# Supplementary Note: Sequential Swaps in a Nanobody Facing a Helical Repeat Protein

The only tryptophan in this target site lies on a helix, where a binder can reach it with a greasy side chain. Around it the surface is mixed: small alanines, polar asparagines and several glutamates. The target is the MalT-like TPR region domain-containing protein from *Ktedonospora formicarum*, and the binder is a nanobody. Wherever this note speaks of an effect on binding, it reports a computational prediction; the structures, too, were modelled and not measured.

Target sequence: MARRIGHSQRISALLANLGASEMELGRYVQAETYFQEGLTVARCIGHREWQSILLLNLGETSIAQNHISQAETYLHNALSLSREIGRPQIIAKVLYDYGNVQLKKGEIHEAHITFDEMLMNIPGGDKELRLLVYYGQARVAALRGDVHKAVALGEQCAKGLENMGHGSAQEVRIWLERLLLNAQ

Starting nanobody sequence: QVQLVESGGGSAQPGGSLRLSCAVSGSISNISAMGWFRQAPGKQRELVARIYVRYMITNYADSVKGRFTISRDNGWNTVYLQSNSLKPEDSAVYYCNVVVRKRGSIEEYDYWGQGTQVTVSS

Backbone model:
Amino acid sequence: MARRIGHSQRISALLANLGASEMELGRYVQAETYFQEGLTVARCIGHREWQSILLLNLGETSIAQNHISQAETYLHNALSLSREIGRPQIIAKVLYDYGNVQLKKGEIHEAHITFDEMLMNIPGGDKELRLLVYYGQARVAALRGDVHKAVALGEQCAKGLENMGHGSAQEVRIWLERLLLNAQ
Amino acid sequence: QVQLVESGGGSAQPGGSLRLSCAVSGSISNISAMGWFRQAPGKQRELVARIYVRYMITNYADSVKGRFTISRDNGWNTVYLQSNSLKPEDSAVYYCNVVVRKRGSIEEYDYWGQGTQVTVSS
Repeated sequence: MARRIGHSQRISALLANLGASEMELGRYVQAETYFQEGLTVARCIGHREWQSILLLNLGETSIAQNHISQAETYLHNALSLSREIGRPQIIAKVLYDYGNVQLKKGEIHEAHITFDEMLMNIPGGDKELRLLVYYGQARVAALRGDVHKAVALGEQCAKGLENMGHGSAQEVRIWLERLLLNAQ
Repeated sequence: QVQLVESGGGSAQPGGSLRLSCAVSGSISNISAMGWFRQAPGKQRELVARIYVRYMITNYADSVKGRFTISRDNGWNTVYLQSNSLKPEDSAVYYCNVVVRKRGSIEEYDYWGQGTQVTVSS
């Protein structure tokens, strides 16, 4: 029993690592396959934290493929499971992606609520998640016409992400540049 | 420049614990992974633990699963290795590693610490 569970956990971890590598290479279809296989193994052994992480990864893979309905399904399931097991950092990461999907769908009010809940779940001192929620709030503010708030939050986020070497910093800088040009 | 500074090494008894820390300083963009490797005398450097930053996925060498835990400071500047139930075969120099991937490229760049010695008495 214990040895079989240990082998299955290793298999799930290897599949998750392969999926992560394919995501970094932009091979989203292959990443999805690896994450789905890992999720199947995690379900078989009842490892709920691994299930929530793999569902989150599948949600992100779906967003990268612009498969919005699929992303919502994975993120909903990830959110439900992470709430059941009480893992605030996972909840916050899922809510970030969920809010991004809502913004893509034009659901501005819903995204505002989602990012507010994200903020409430960020563990104390988690600078990455706090900067990401600022970016979510900046985009909501921009869509509501509050350009000054959007720029203030966006600049704070971009600078913080740059100081951390975070891969999303360039995305936020590009978004800010377009916002400022359009606010002409 | 980028510097990785390990700490927390030292001597332990079998069954003991050590907590290794790696502080990252300098300007690094697009960090994709952080981790720990080790090298015993006469052996090649081997992966001990890695965390993929964006995807919250961890990978452990089989020899340390269930005994070692990798984690990160909420501030992103420090990665830890909690090393429990230590064995003499865990004796090695432990190196911190940060992997950076250029956006839109398959190229990876590794940054390495200078290492910290872990010695578990027999």

Residues are numbered sequentially along each chain. In the starting model, the binder's CDR2 did much of the work. I57 reached the tryptophan, W50, along with A16 and F35. Y55 covered A20, M23, E24 and N57, and R54 formed a salt bridge with E60. In CDR3, R101 paired with E24. In CDR1, N30 made a backbone-to-backbone hydrogen bond with G165, and the framework residues N74 and W76 touched the target around G125 and E128. Each variant below was built on the working design, meaning the best design up to that point.

## 1. R101L

The R101L swap in CDR3 scored level with the starting design, so the working design was unchanged. R101 had formed a salt bridge with the target's E24 and lain against E24 and L25. L101 rested instead on N17 and L18, in a model where the nanobody sat differently on the target. Leucine cannot replace the charge pairing, but its greasy contacts may have offset that loss. Because the whole pose moved, the comparison says little about position 101 alone.

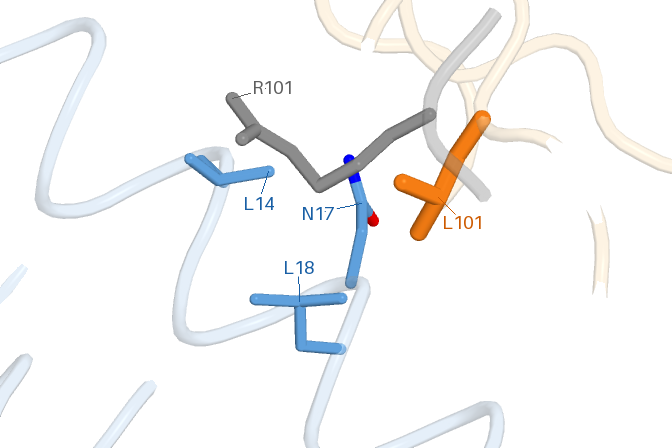
Close-up of R101L, with the old binder laid onto the new pose: the old side chain is gray, the new one orange, and target residues L14, N17 and L18 are blue. Here and below, any dashes link polar atoms that lie close in one sampled model; some don't hold up in repeat predictions, and the text doesn't count them.

## 2. V53S

The V53S swap in CDR2 was disfavored by the calculation, and V53 was kept. The valine had only grazed the target's K93. The model of the variant was too uncertain to show what S53 did in its place. Serine is smaller and more polar than valine, but so slight a contact does not explain the drop.

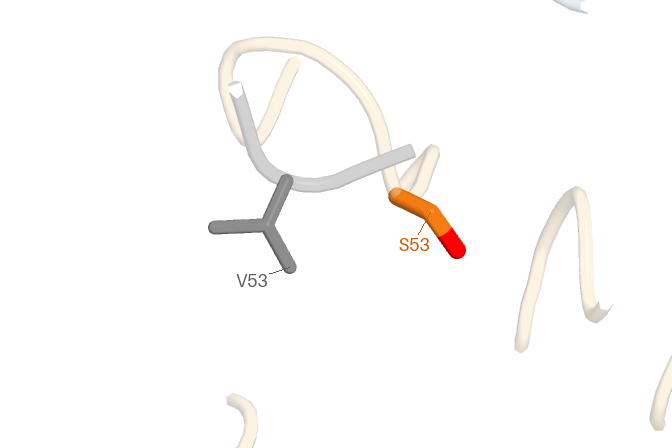
Close-up of V53S, with no target residue close enough to be drawn.

## 3. I28T and S32D

I28T and S32D, two CDR1 swaps made together, underperformed the working design in silico and were not carried forward. I28 had brushed M164 and G165 of the target, while S32 had sat at the edge of E24. No dependable contacts could be read for T28 or D32. An aspartate near E24 would place two negative charges close together, which may have hurt. The pair was tested only as a unit, so the blame cannot be divided.

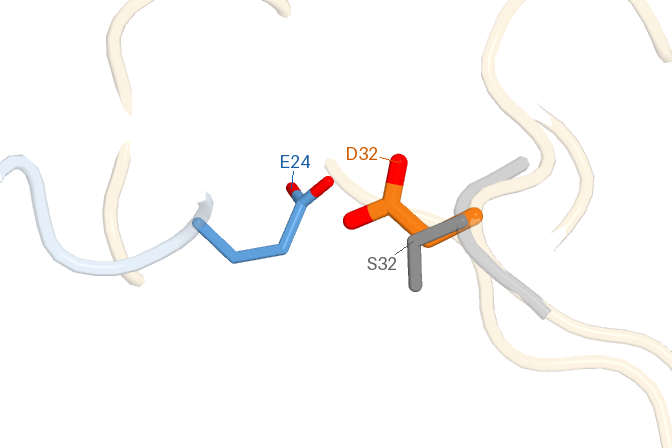
Close-up of S32D, with the variant laid onto the earlier design's pose and target residue E24 drawn.

## 4. Y55K

With the Y55K swap in CDR2, computed binding went down, and the tyrosine stayed. Y55 had spread over A20, M23, E24 and N57 of the target, one of the broadest contacts in the working design. The variant's pose was not reliable enough to place K55. Lysine could in principle attract E24, but it has no aromatic ring, and losing that flat surface probably cost more than the charge returned.

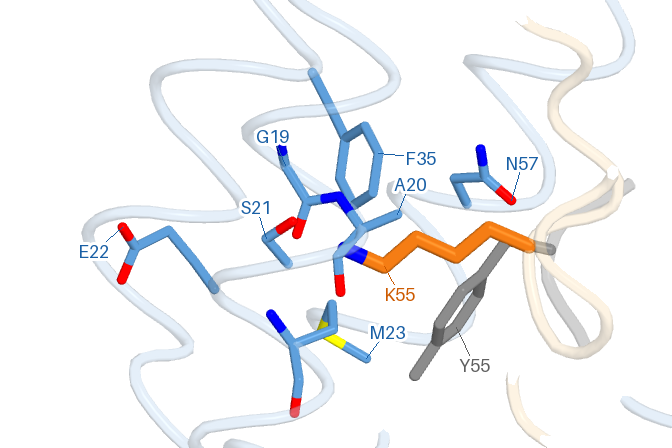
Close-up of Y55K, with the variant laid onto the earlier design's pose and target residues G19, A20, S21, E22, M23, F35 and N57 drawn.

## 5. S29T

The S29T swap in CDR1 left the computed score essentially where it was, and S29 was retained. The serine had touched the target's G165 only lightly, and the model gave no trustworthy contacts for T29. Threonine keeps the hydroxyl and adds one methyl group, so a small change at a lightly used position is a plausible reading.

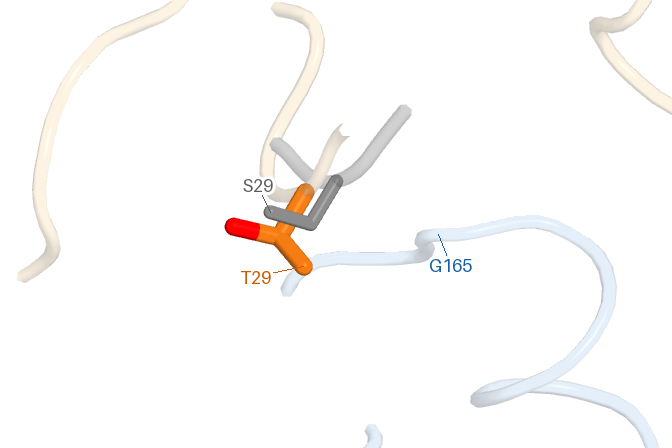
Close-up of S29T, with target residue G165 drawn.

## 6. R103E

The R103E swap in CDR3 scored below the working design, which kept its arginine. R103 had made only marginal contact with G167 and Q170 of the target. Where E103 settled could not be judged with confidence. The swap reversed the charge in a binding site that contains the acidic residues E24 and E60, and a negative side chain probably suits such surroundings less well than a positive one.

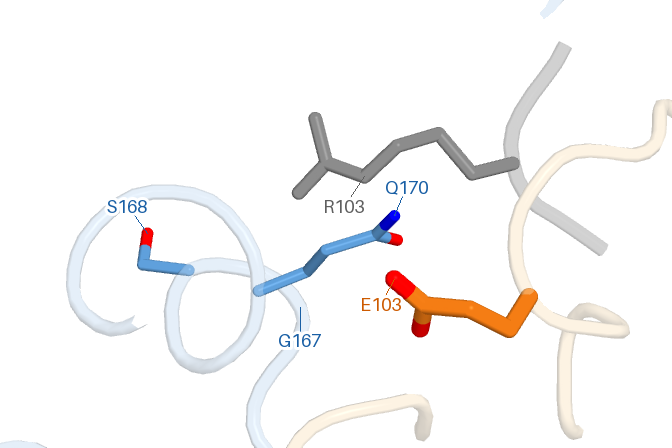
Close-up of R103E, with the variant laid onto the earlier design's pose and target residues G167, S168 and Q170 drawn.

## 7. I28F

For the I28F swap in CDR1, the calculation found no real difference from the working design, and I28 remained. The isoleucine had skimmed M164 and G165 of the target. F28 could not be placed securely. Both side chains are greasy, which may be why exchanging one for the other mattered so little.

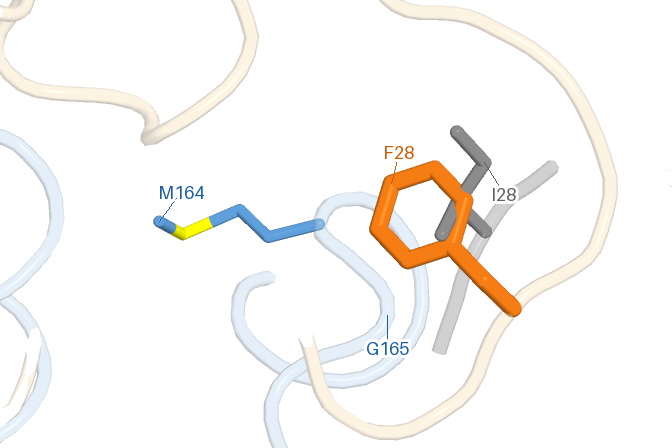
Close-up of I28F, with target residues M164 and G165 drawn.

## 8. I57A

The I57A swap in CDR2 was disfavored in silico, so I57 was kept. This isoleucine had pressed against A16, F35 and W50 of the target, a distinctly greasy patch. The variant yielded no contacts that could be trusted. Alanine is also nonpolar but much smaller, so it probably left part of that patch uncovered.

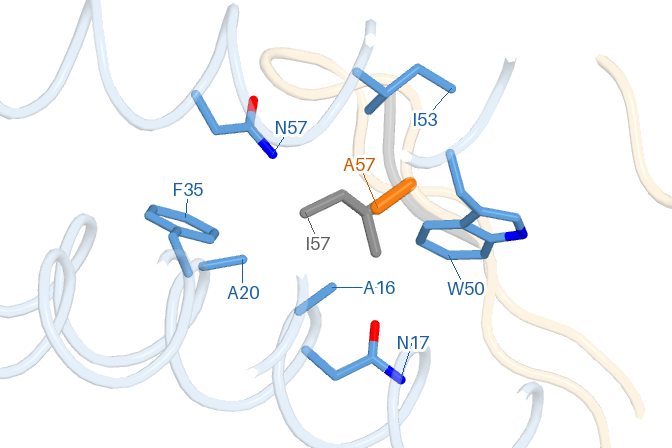
Close-up of I57A, with the variant laid onto the earlier design's pose and target residues A16, N17, A20, F35, W50, I53 and N57 drawn.

## 9. N30T

The N30T swap in CDR1 underperformed the working design, and N30 was retained. N30 had joined G165 of the target through a hydrogen bond between the two backbones. The variant's model was too doubtful to tell whether that bond survived. Threonine has a backbone able to form the same bond, so the known contacts do not account for the loss.

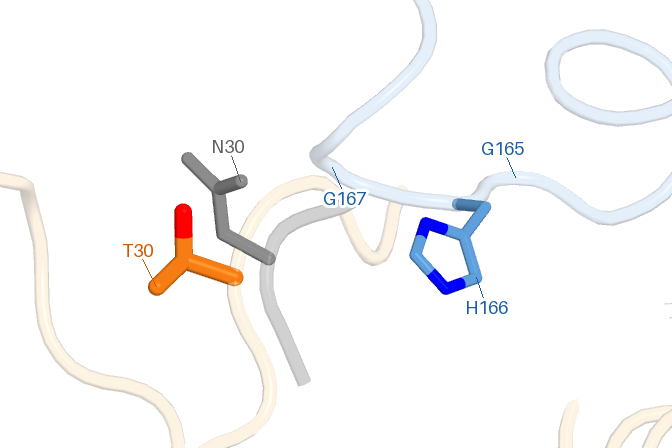
Close-up of N30T, with target residues G165, H166 and G167 drawn.

## 10. N30H

The N30H swap in CDR1 outperformed the previous design by a wide margin in silico and became the new working design. H30 kept the backbone hydrogen bond with the target's G165 and also lay against G167. Histidine's larger, flat ring probably supplied that extra surface, which neither asparagine nor the smaller threonine offered.

Contacts shifted elsewhere as well. S32 gained a hydrogen bond to E24, the backbone of T58 bonded to N17, and G104 paired with E24 backbone to backbone. In exchange, Y52 moved off N17, D62 lost its salt bridge with R10, and I106 no longer touched L25.

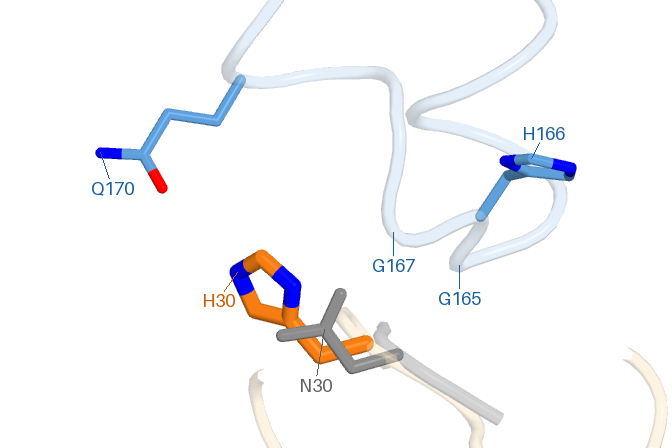
Close-up of N30H, with target residues G165, H166, G167 and Q170 drawn.

## 11. S32D and Y55F

S32D in CDR1 and Y55F in CDR2, introduced together, scored far below the working design and were dropped. S32 had been hydrogen-bonded to the target's E24. Y55 had covered A20, M23, E24 and N57, with a hydrogen bond to E24 and another from its backbone to N57. Neither new residue could be placed reliably. Phenylalanine keeps the ring but lacks the hydroxyl, and aspartate brings a negative charge near E24; either change could have contributed, and this variant does not separate them.

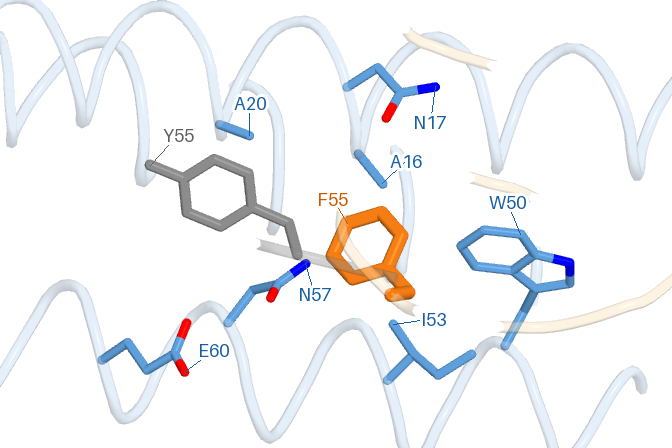
Close-up of Y55F, with target residues A16, N17, A20, W50, I53, N57 and E60 drawn.

## 12. T58I

The T58I swap in CDR2 sent computed binding sharply down, and T58 stayed. The threonine had held N17 of the target through a hydrogen bond from its backbone. No firm contacts emerged for I58. Isoleucine has the same backbone groups, so the loss of a side chain hydroxyl does not by itself explain the result from the contacts seen.

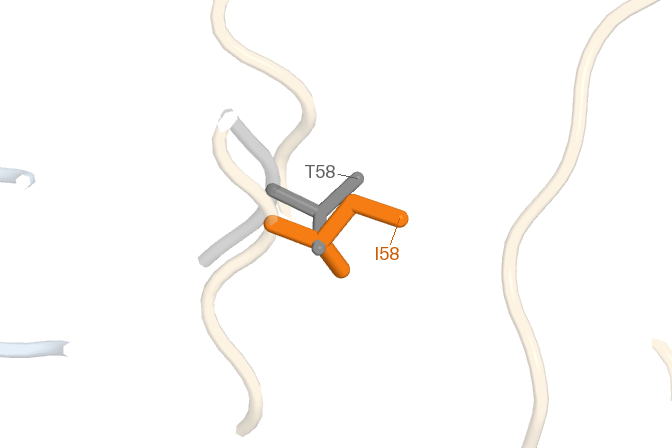
Close-up of T58I, with no target residue close enough to be drawn.

## 13. R54Y

The R54Y swap in CDR2 was strongly disfavored by the calculation, leaving R54 in place. In the working design, this arginine formed a salt bridge with the target's E24 and rested against it. Y54 had no position that could be relied on. Tyrosine offers a ring but no positive charge, and the missing charge is the likeliest cost beside a glutamate.

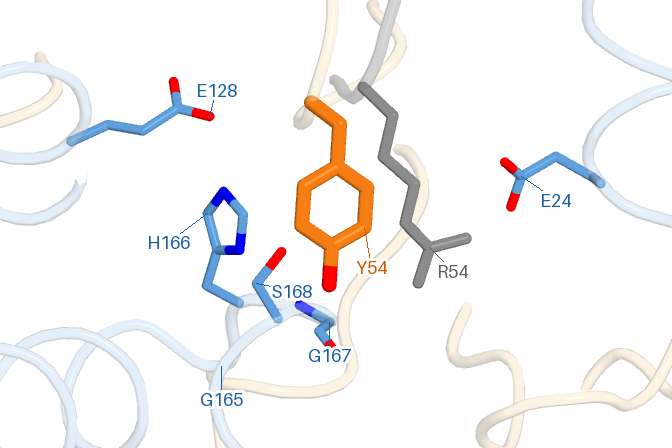
Close-up of R54Y, with the variant laid onto the earlier design's pose and target residues E24, E128, G165, H166, G167 and S168 drawn.

## 14. S29K

The S29K swap in CDR1 scored far below the working design, so the serine was kept. S29 had met G165 of the target only in passing. K29 held no lasting contact with the target, and the nanobody adopted a different pose. Lysine is much longer than serine and carries a charge, which may fit poorly here, though the contacts do not show why the penalty was so large.

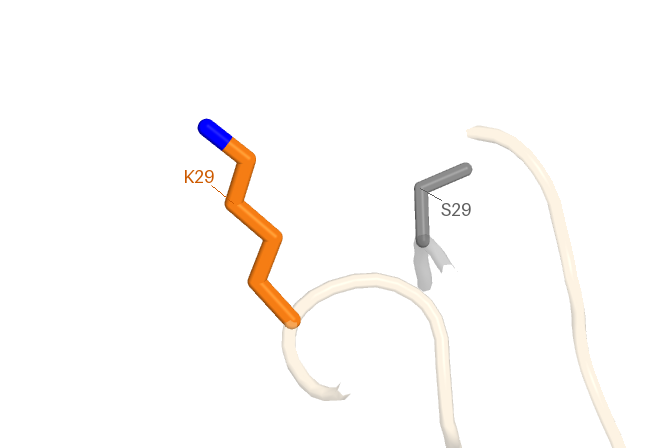
Close-up of S29K, with the old binder laid onto the new pose and no target residue close enough to be drawn.

## 15. Y52W

The Y52W swap in CDR2 scored far above the previous design in silico and was carried forward. Y52 had rested on the target's A20 alone. W52 covered A20, S21 and E24 and formed a hydrogen bond to N17. Tryptophan's larger aromatic surface probably accounts for the wider coverage. Nearby, I57 also came into contact with W50.

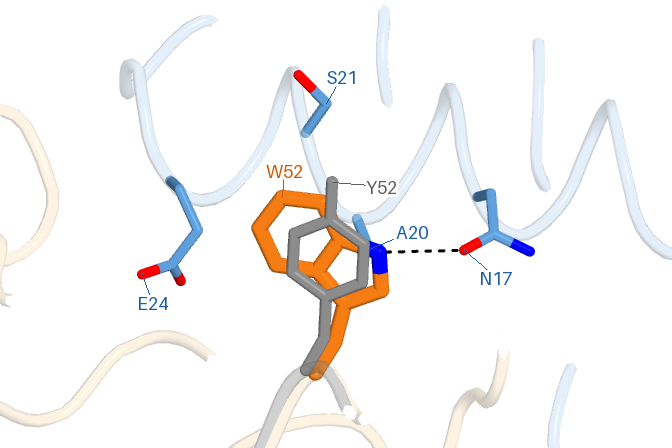
Close-up of Y52W, with target residues N17, A20, S21 and E24 drawn.

## 16. V53S

The V53S swap, now tried beside H30 and W52, was heavily disfavored by the calculation, and V53 stayed. In this working design, the valine had no lasting contact with the target. The variant's model could not be read with confidence. With no contact to lose, the interface offers no explanation for the fall.

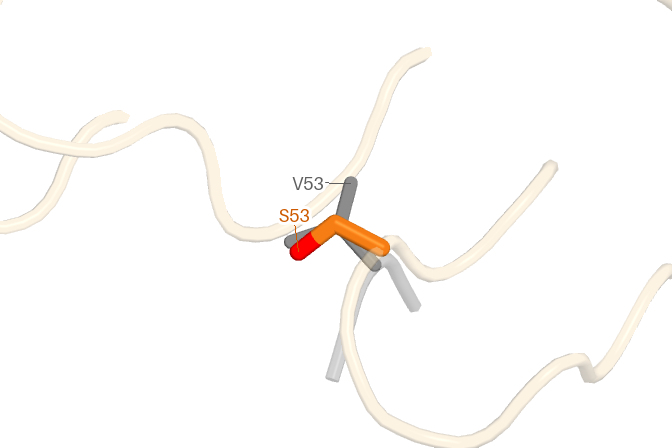
Close-up of V53S in the design carrying H30 and W52, with no target residue close enough to be drawn.

## 17. G104L

The G104L swap in CDR3 caused a large drop in computed binding, and the glycine was retained. G104 had paired with E24 of the target, backbone to backbone. L104 could not be located dependably. Leucine adds a bulky side chain where glycine has none, and crowding near that close backbone contact is a reasonable inference.

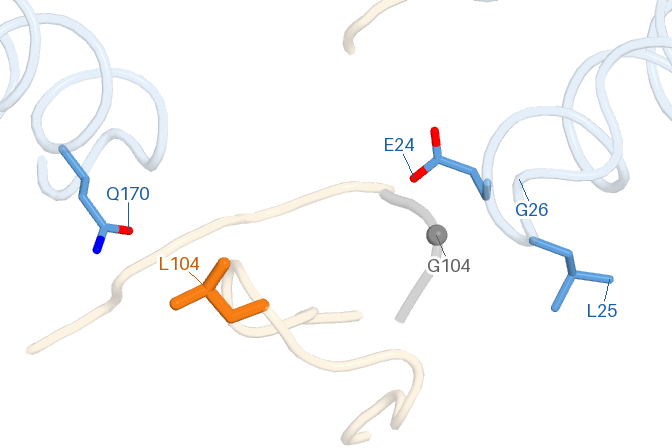
Close-up of G104L, with the variant laid onto the earlier design's pose and target residues E24, L25, G26 and Q170 drawn.

## 18. V53S and V99N

V53S in CDR2 and V99N in CDR3, made together, scored above the previous design, a plain gain that made this variant the new working design. Neither valine had held the target. S53 only grazed E128, and N99 made no lasting contact.

Other contacts moved. H30 added Q170, M56 reached I53, and R54 shifted its salt bridge from E24 to E60, while I57 left F35 and W76 left E128. V53S alone had fared far worse in the same design, so adding V99N made the difference in its presence. V99N was never tested alone, and the direct contacts do not show how it helped.

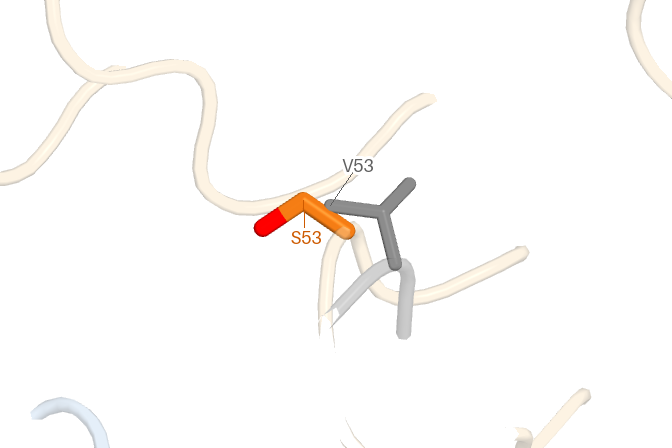
Close-up of V53S in the variant that also carries V99N, with no target residue close enough to be drawn.

## The best design

The variant carrying N30H, Y52W, V53S and V99N was the best overall, with predicted binding far above that of the starting nanobody.

Final nanobody sequence: QVQLVESGGGSAQPGGSLRLSCAVSGSISHISAMGWFRQAPGKQRELVARIWSRYMITNYADSVKGRFTISRDNGWNTVYLQSNSLKPEDSAVYYCNVNVRKRGSIEEYDYWGQGTQVTVSS

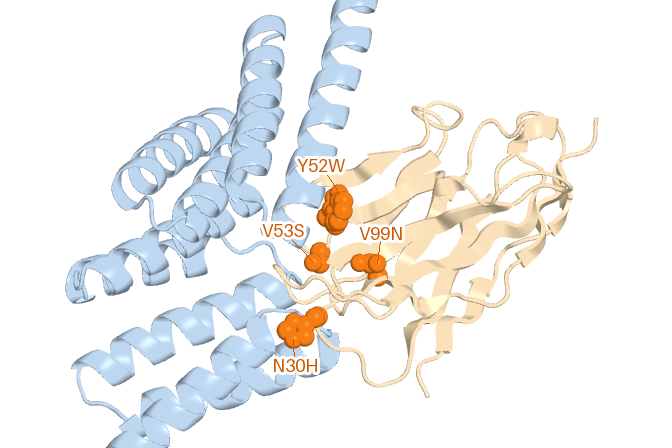
The whole final complex, with the target in pale blue, the binder in pale orange and the side chains that differ from the start shown as orange spheres.

## What this target wants from a binder

The predictions favor a broad aromatic surface from CDR2. Position 52 did best with tryptophan, which covered A20, S21 and E24 and bonded to N17. Position 55 is best left as tyrosine: lysine scored worse, and phenylalanine did much worse, though only alongside S32D. Position 57 needs a greasy side chain larger than alanine, with A16 nearby in the final model and F35 and W50 within reach in earlier ones.

The target's glutamates favor positive charge. R54 paired with E24 or E60 in different models, and replacing it with tyrosine was costly. At position 103, arginine was favored over glutamate, and in the final model it formed a salt bridge with E60. Position 101 was more tolerant, since leucine scored level, although in a different pose. Aspartate at position 32, near E24, looks unwise, but it was tested only with other swaps.

In CDR1, histidine at position 30 was favored: it kept the backbone bond to G165 and settled against G167 and Q170. Position 29 accepted threonine but not lysine, and position 28 accepted phenylalanine. G104 should stay small where it meets the backbone of E24, and T58 is best kept, though its contacts do not say why.

Positions 53 and 99 call for caution. Serine at 53 was disfavored alone and favored only with asparagine at 99, so the predictions support the pair, not either swap as a general rule.